Side-chain replacements in an antibody Fv directed at ribonuclease P protein

A strand phenylalanine, set among other hydrophobic side chains and bordered by lysines and an arginine, marked the site examined on the ribonuclease P protein component from Clostridiaceae. Nothing was measured in a laboratory: all structures were computed, and each effect was judged from the predicted interface.

Target sequence: MKETLRLRDKKVFGRIYKKGSSLANKYLVLFFMKNDLDVNRVGFIASKKVGKSTVRNRARRLMKESFRKFEIQLEKGYDIVIIARKNIVDVSGNDVDKAMKHALKKSKLLK

Starting Fv: VH: QVQLVQSGGEVKKPGASVKVSCKASGYDDDFYFISWVRQAPGQGLEWMGWILVDIDMANYEQKFQGRVTMTTDTSTGTAYMELRSLTSDDTAVYYCARYDPYYPDYEPNENRMVWGQGTTVTVSS VL: DIQLTQSPDSLAVSLGERATINCKSSQSLLSLFTGKNGLAWYQQKPGQPPKLLIYWATKRKSGVPDRFSGSGSGTDFTLTISSLQAEDVAVYYCQQDLSHPWTFGGGTKVDIK

A model of the two together, with the target as the first chain:
Amino acid sequence: MKETLRLRDKKVFGRIYKKGSSLANKYLVLFFMKNDLDVNRVGFIASKKVGKSTVRNRARRLMKESFRKFEIQLEKGYDIVIIARKNIVDVSGNDVDKAMKHALKKSKLLK
Amino acid sequence: QVQLVQSGGEVKKPGASVKVSCKASGYDDDFYFISWVRQAPGQGLEWMGWILVDIDMANYEQKFQGRVTMTTDTSTGTAYMELRSLTSDDTAVYYCARYDPYYPDYEPNENRMVWGQGTTVTVSS
Amino acid sequence: DIQLTQSPDSLAVSLGERATINCKSSQSLLSLFTGKNGLAWYQQKPGQPPKLLIYWATKRKSGVPDRFSGSGSGTDFTLTISSLQAEDVAVYYCQQDLSHPWTFGGGTKVDIK
Repeated sequence: MKETLRLRDKKVFGRIYKKGSSLANKYLVLFFMKNDLDVNRVGFIASKKVGKSTVRNRARRLMKESFRKFEIQLEKGYDIVIIARKNIVDVSGNDVDKAMKHALKKSKLLK
Repeated sequence: QVQLVQSGGEVKKPGASVKVSCKASGYDDDFYFISWVRQAPGQGLEWMGWILVDIDMANYEQKFQGRVTMTTDTSTGTAYMELRSLTSDDTAVYYCARYDPYYPDYEPNENRMVWGQGTTVTVSS
Repeated sequence: DIQLTQSPDSLAVSLGERATINCKSSQSLLSLFTGKNGLAWYQQKPGQPPKLLIYWATKRKSGVPDRFSGSGSGTDFTLTISSLQAEDVAVYYCQQDLSHPWTFGGGTKVDIK
């Protein structure tokens, strides 16, 4: 089973924002789009609206740690972008896990 | 209650630029799209482009590429559209429209697209 | 880009009669993710911005009279005004929000015969 790769290409992010599907909950925005690969690729975004660099780094770390918990359960062949909302700064890793599961389930990415 | 309030109408000469503002109020969200759409007299609606406010990423219709710049000032909740090198063909009403992402727990999703009142730009010599 | 073709360009209907407007999309508007069609209908009166009537092809926005209904799926969509009223004189647009750029139909002008 191939593990999820990291998205780093700005053009790929742009394509996903333009043509992908999206949904949001209290803490996260999720964009996703079918790719032509047999693996998933994921990017984690925390913009300046979330806070200073230390706050943004924490938000990205919380999202990465949370995503890994569900990775094996995911449908394959998707490009995924996960964006922290401002409210993420006020919550624990457990709250992020609930929001991550909710987003992945509602997008039908969880098996 | 969501409102988008646009700047007032403007009269411009060919070759000038115009910058239209669009201020959002009544929203407590941090992530949305602002689209800019124009309508020439007696014509339909023409999409110009969008900006993804949270990420400050804009995408423009090919016709306007190189002539248009879309920006935001998140501290004031204001979006801007600047159109340069105006011609008489740019005479139109310019609308901003806010689009929110899909929230699967909300019913109904009827507030996903909200329009400003429009800004009339007239280009004449 | 997804193109939307409206027909007819204009329509004259007697007061109280049925008005029917069609919108055809160059691609399916059915989202496999939501199961909804990304198609909206707008009413526009002179000097006003467009006003949302129908979203997801069939759902009436709150406060829109029930004489307005939307139908269709995939590529073929219809707006029906079951009993035209004087205040329904306007231009009607379909619009897709399935993918960027969002696009509009050319509009249908509805008048009283």

Numbering ran sequentially along each chain and followed no antibody scheme. Binder residues are prefixed VH or VL, and all others belong to the target. A script chose the replacements and applied them to the current lead, initially the starting Fv.

Design 1. The replacements were D to P at VH position 29, F to I at VH position 31 and F to Y at VL position 33. VH D29 had formed a salt bridge with R85, VH F31 had rested against target V29, F31 and I83, and VL F33 against S21, L23, F32 and S107. So edited, the binder was predicted to bind far less strongly than the current lead. No reliable binding arrangement emerged, and the three effects could not be separated.

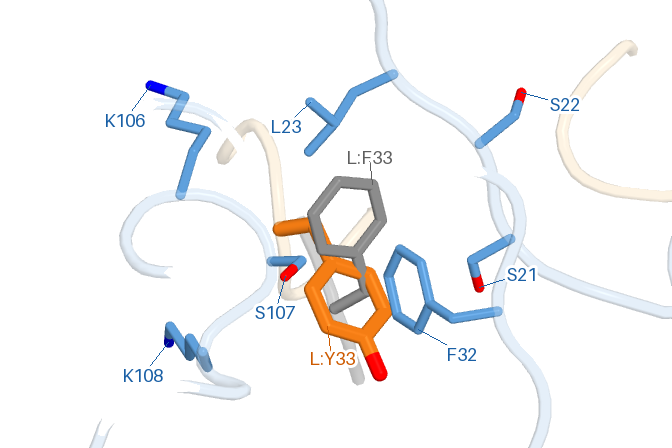
F to Y at VL position 33 near target S21, L23, F32 and S107, with the old side chain gray, the new one orange and target residues blue. These views use one predicted model apiece and draw its polar contacts as dashes; only those that persist from model to model count as bonds in the text.

Design 2. The sole replacement was Y to F at VH position 102, where tyrosine had lain against L23 and shared a backbone hydrogen bond with A24. The variant behaved in the model as a severely compromised binder and could not be placed with confidence. The hydroxyl apparently mattered, although those contacts did not explain why.

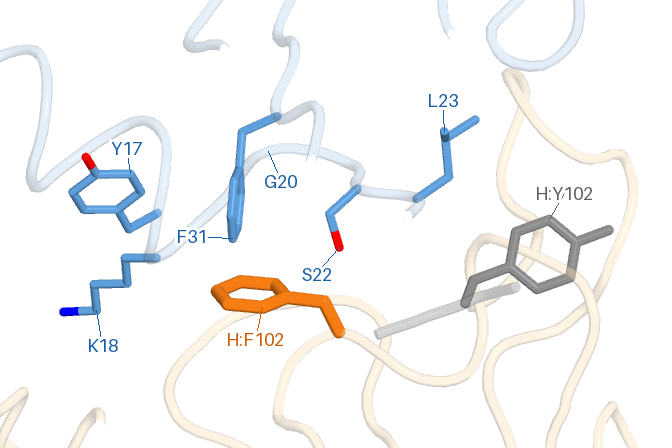
Y to F at VH position 102, overlaid on the earlier pose, with target Y17, S22, L23 and F31.

Design 3. VH received D to H at position 30, M to F at position 57 and Y to N at position 103. The aspartate had paired with R85 and bonded to the K86 backbone, the methionine had touched G14 and Y17, and the tyrosine had met A24 and hydrogen-bonded to R85. Predicted recognition of the target about equalled that of the current lead, which was retained. VH H30 and VH N103 only grazed the target and VH P101 left A24, while VH F57 and VH N59 gained packing against K18. Either the lost bonds were dispensable or the new packing may have offset them.

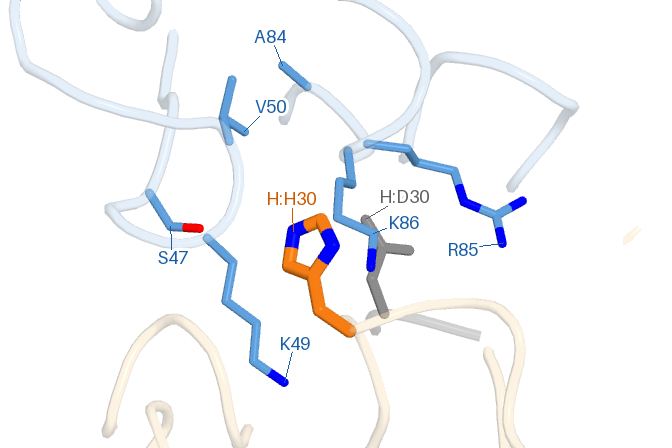
D to H at VH position 30, with target S47, K49, R85 and K86.

Design 4. D to N at VH position 29 and F to A at VH position 31 accompanied L to S at VL position 32. The original residues had, respectively, paired with R85, covered target V29, F31 and I83, and brushed K108. The combination was computed to be highly unfavorable and gave no dependable complex. Alanine may have left the hydrophobic patch uncovered, but its effect was not isolated.

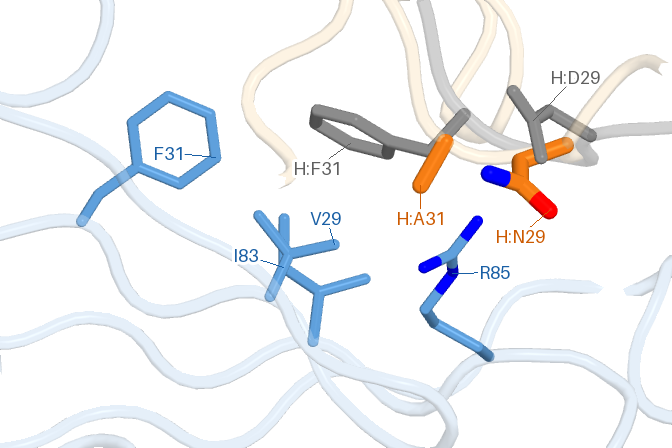
F to A at VH position 31 and D to N at VH position 29, with target V29, F31, I83 and R85.

Design 5. F to I at VH position 33 replaced a ring that had leaned on target F31. The replacement sharply compromised predicted affinity, and the Fv found no well-defined position. A shorter, branched side chain probably could not reproduce the contact between the two rings.

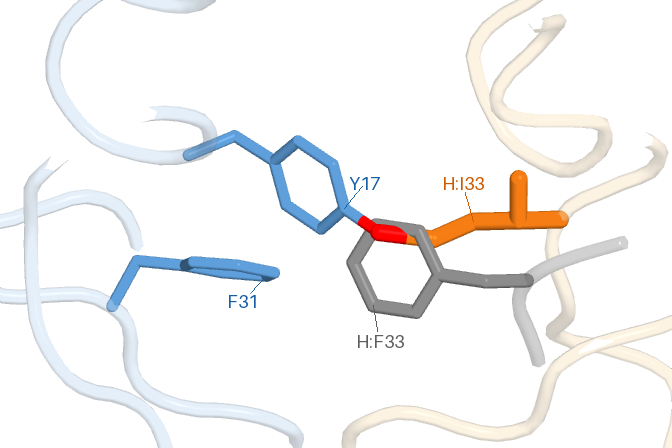
F to I at VH position 33, with target Y17 and F31.

Design 6. This design combined P to A at VH position 101, Y to R at VH position 103 and F to E at VL position 33. Both VH residues had contacted A24, the tyrosine also bonding to R85, and VL F33 had covered S21, L23, F32 and S107. With these changes, the Fv was expected to bind much more weakly. Its placement was uncertain. Arginine near R85 and glutamate on a partly nonpolar surface were both plausible liabilities.

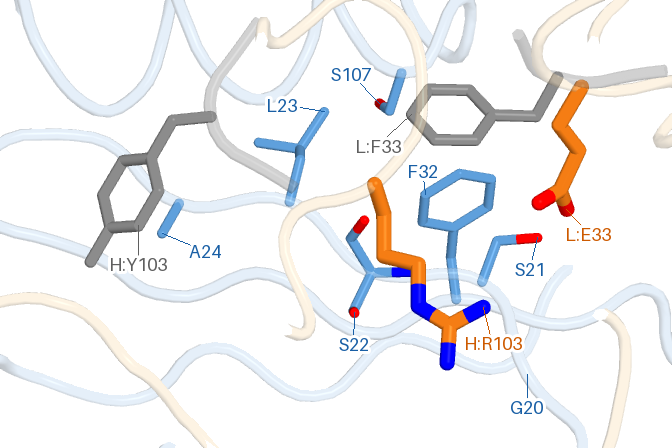
F to E at VL position 33 and Y to R at VH position 103, overlaid on the earlier pose, with target S21, L23, A24 and F32.

Design 7. The VH replacements were F to T at position 31, Y to W at position 102 and Y to V at position 103. The first ring had met target V29, F31 and I83, while the tyrosines had together engaged L23, A24 and R85. The variant was modelled as a greatly impaired binder, without a trustworthy pose. Reshaping three aromatic contacts at once probably disturbed the fit, though no single cause could be assigned.

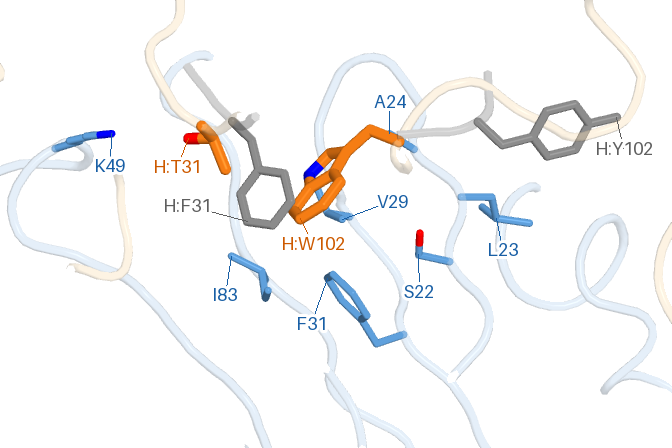
Y to W at VH position 102 and F to T at VH position 31, overlaid on the earlier pose, with target L23, A24, V29, F31 and I83.

Design 8. N to S at VH position 59 shortened a residue that had only skimmed K18. Computed recognition was far poorer than in the current lead. Serine skimmed K18 much as asparagine had, so the contacts left this large loss unexplained.

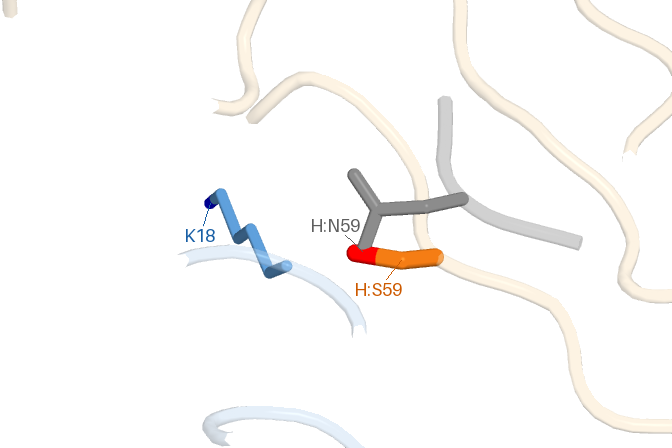
N to S at VH position 59, with target K18.

Design 9. F to M at VH position 31 altered the residue seated on target V29, F31 and I83. The predicted effect was strongly unfavorable. Methionine kept V29 and I83 but lost target F31, and VH P101 withdrew from A24. A flexible, unbranched chain may have seated the loop less securely on this patch.

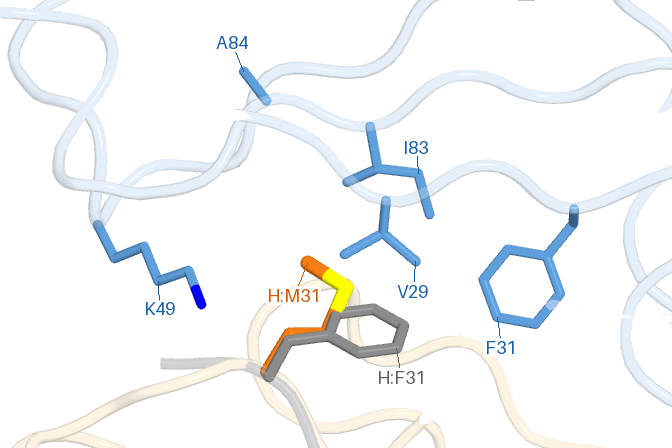
F to M at VH position 31, with target V29, F31 and I83.

Design 10. VH carried L to G at position 52, D to E at position 54 and Y to M at position 102. The leucine had touched Y17, the aspartate had bonded to S47 and lain against K49, and the tyrosine had engaged L23 and A24. Together the replacements greatly reduced modelled affinity, and no credible arrangement was obtained. Lost packing at Y17 or L23 was a possible cause, but the individual contributions were unknown.

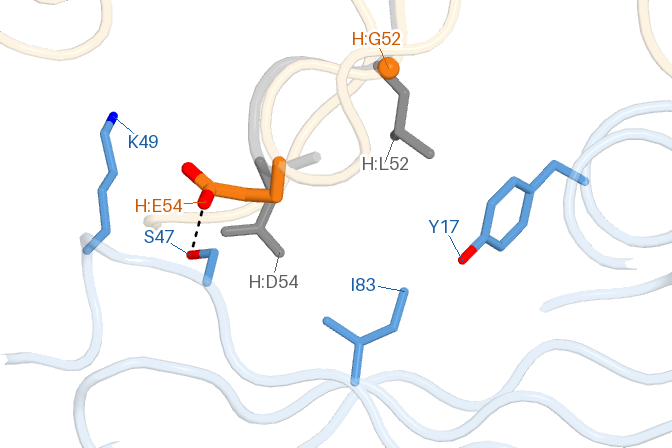
D to E at VH position 54 and L to G at VH position 52, with target Y17, S47, K49 and I83.

Design 11. P to D at VH position 108 was joined by S to Y at VL position 99 and P to Q at VL position 101. The VH proline had made no consistent contact, and both VL residues had only brushed K18 and K19. So edited, the binder was predicted to bind more strongly, and it became the current lead. VL Y99 lay against K19, while VL Q101 packed against K18 and formed a backbone hydrogen bond with it. VL H100 traded some bonds to K18 and K19 for bonds to the Y17 backbone and S22, and reached target F31. VH D108 made no lasting contact. Proline lacks a backbone NH, so its removal from VL may have enabled the new pairing, although none of the replacements was tested alone.

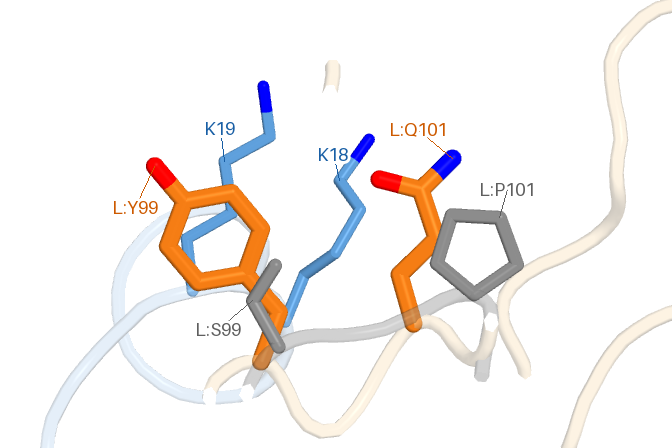
P to Q at VL position 101 and S to Y at VL position 99, with target K18 and K19.

Design 12. The replacements were M to K at VH position 57, L to R at VL position 32 and H to R at VL position 100. The methionine had touched Y17, the leucine backbone had bonded to K108, and the histidine had engaged target Y17, K18, S22 and F31. The variant behaved computationally as roughly equivalent to the current lead and was not adopted. VL R100 preserved the histidine's contacts and added bonds to the I16 and G20 backbones. The other two positions loosened, VL D1 lost a salt bridge with K19, and VL Q101 lost its backbone bond to K18. Gains and losses may have cancelled.

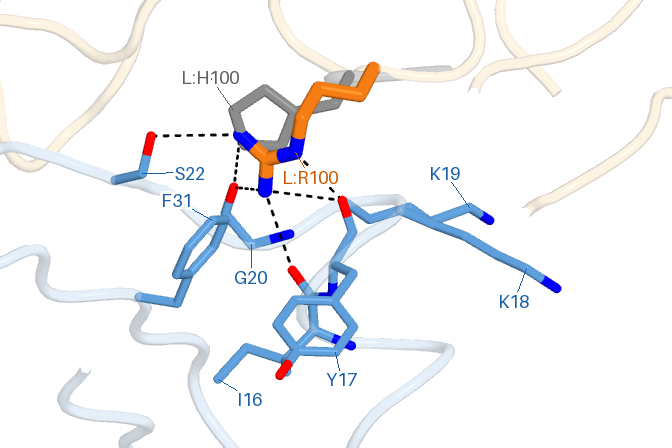
H to R at VL position 100, with target I16, Y17, K18, G20, S22 and F31.

Design 13. P to I at VH position 104 changed a CDR-H3 residue that had rested on K106. Predicted recognition was poorer than in the current lead. Isoleucine additionally reached L23, A24 and H102 and paired with the A24 backbone. However, VH P101 shifted from A24 to V29, and the hydrogen bonds from VH Y103 to R85 and VH D105 to H102 disappeared. Proline probably maintained a loop shape worth more than the added packing.

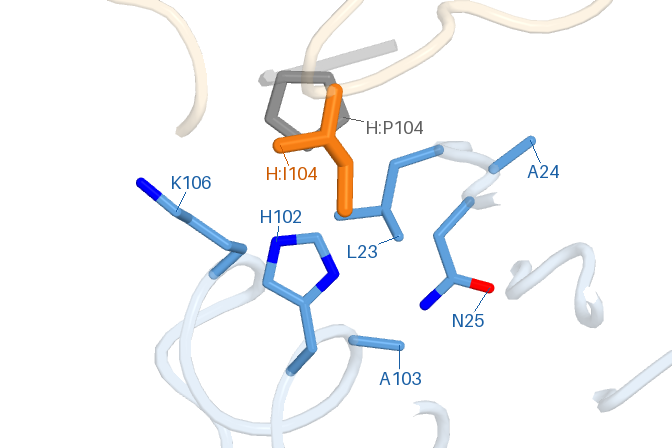
P to I at VH position 104, with target L23, A24, H102 and K106.

Design 14. F to I at VH position 31 was made on its own, where the ring had contacted target V29, F31 and I83. The computed effect was favorable, and this design became the current lead. Isoleucine held V29 and I83 and touched S47 instead of target F31. Hydrogen bonds appeared from the VH D28 backbone to K86, the VH D29 backbone to K49 and VH D30 to S47, while VH D54 released S47. A compact, branched side chain may have let CDR-H1 settle closer. The loss in design 1 therefore probably reflected its other replacements or the earlier background.

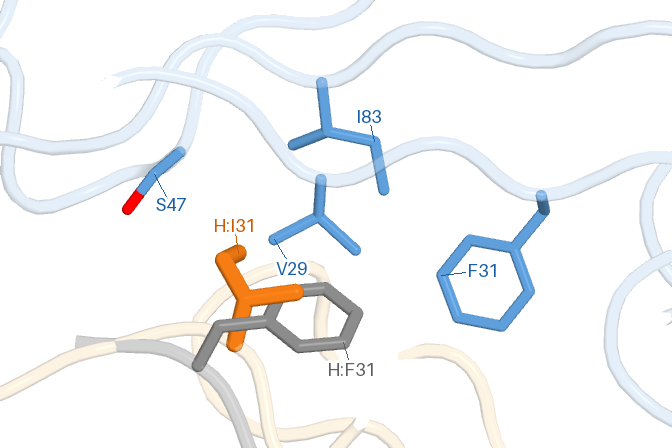
F to I at VH position 31, with target V29, F31, S47 and I83.

Design 15. F to D at VH position 33 and Y to R at VH position 103 were combined with L to I at VL position 32. The phenylalanine had met target F31, the tyrosine A24 and R85, and the leucine backbone K108. The replacements severely compromised expected affinity. The Fv adopted a different pose, with VH D33 paired with R85, VH R103 against K26 and VL I32 against K105. Exchanging an aromatic anchor for a charge may have contributed to the move.

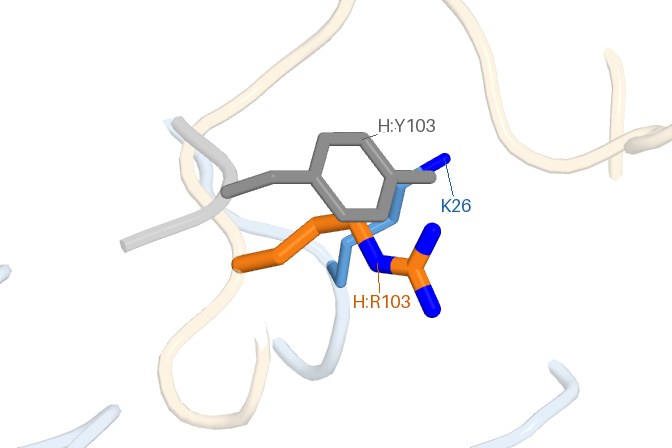
Y to R at VH position 103, with the earlier binder overlaid on the new pose and target K26 drawn.

Design 16. F to L at VH position 33 replaced the ring adjoining target F31. With this change, the Fv was predicted to bind far less strongly. Leucine made no persistent contact, and the VH D54 salt bridge to K49 was lost, as was packing of VH D56 on K48 and VH P101 on S22. Together with design 5, this suggested that the position needed a flat ring and that hydrophobicity alone was insufficient.

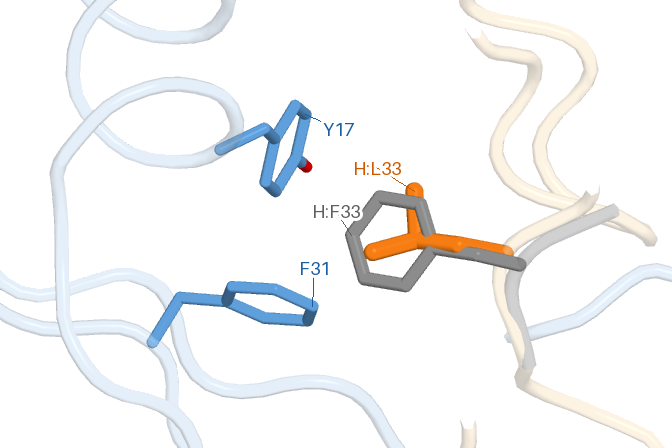
F to L at VH position 33, with target Y17 and F31.

Design 17. VH received W to R at position 50, Y to H at position 103 and P to Q at position 104. The tryptophan had covered Y17 and K18, the tyrosine A24 and R85, and the proline L23 and K106. The variant was modelled as a much weaker binder. VH R50 bonded only to the Y17 backbone, VH H103 grazed L23, and VH Q104 had no stable partner. VH D54 moved from K48 and K49 to S47. Lost packing and a positive charge near K18 were likely contributors, but could not be distinguished.

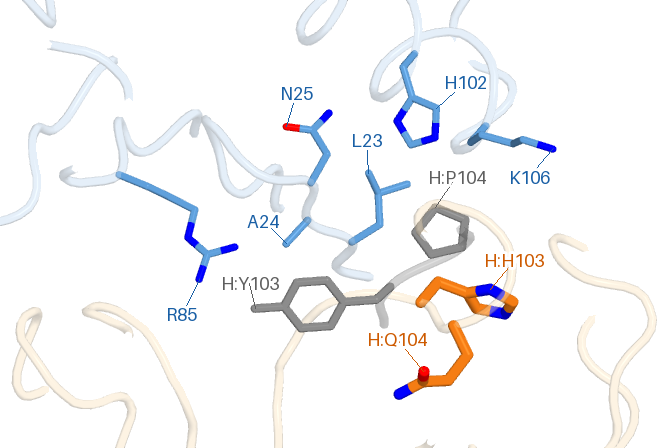
Y to H at VH position 103 and P to Q at VH position 104, with target L23, A24, R85 and K106.

Design 14 was the best overall, with a confidently modelled interface and far better predicted binding than the starting Fv. It carried F to I at VH position 31, P to D at VH position 108, S to Y at VL position 99 and P to Q at VL position 101.

Final Fv: VH: QVQLVQSGGEVKKPGASVKVSCKASGYDDDIYFISWVRQAPGQGLEWMGWILVDIDMANYEQKFQGRVTMTTDTSTGTAYMELRSLTSDDTAVYYCARYDPYYPDYEDNENRMVWGQGTTVTVSS VL: DIQLTQSPDSLAVSLGERATINCKSSQSLLSLFTGKNGLAWYQQKPGQPPKLLIYWATKRKSGVPDRFSGSGSGTDFTLTISSLQAEDVAVYYCQQDLYHQWTFGGGTKVDIK

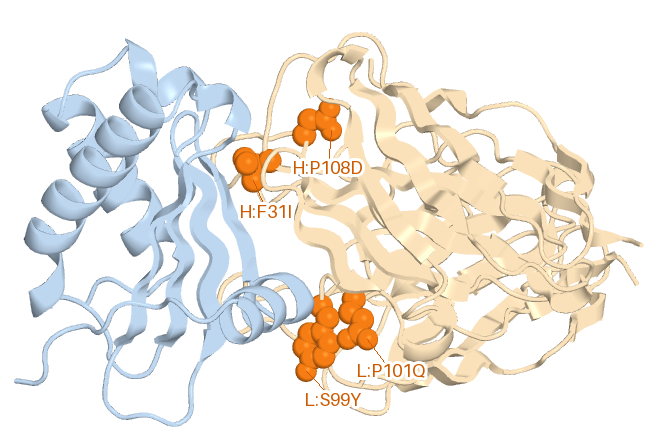
The final complex, with the target pale blue, the binder pale orange and side chains differing from the start as orange spheres.

Overall, the predictions favored a closely fitted hydrophobic center: phenylalanine at VH position 33 against target F31, isoleucine at VH position 31 on V29 and I83, and, along the strand bearing L23 and A24, tyrosine at VH position 102 and proline at VH position 104. Asparagine was preferred to serine at VH position 59. VH W50 and VH L52 covered Y17, and VL F33 covered F32, but these were varied only in combinations. At the rim, the favored design set VH aspartates 28, 30, 54 and 56 against K48, K49, R85 and K86, and offered K18 backbone hydrogen bonds from VL positions 100 and 101. VH positions 30, 57 and 103 and VL positions 32 and 100 tolerated certain grouped replacements. The predictions argued against aliphatic side chains at VH position 33, methionine at VH position 31, removing the VH Y102 hydroxyl, and giving up VH P104 merely to add contacts.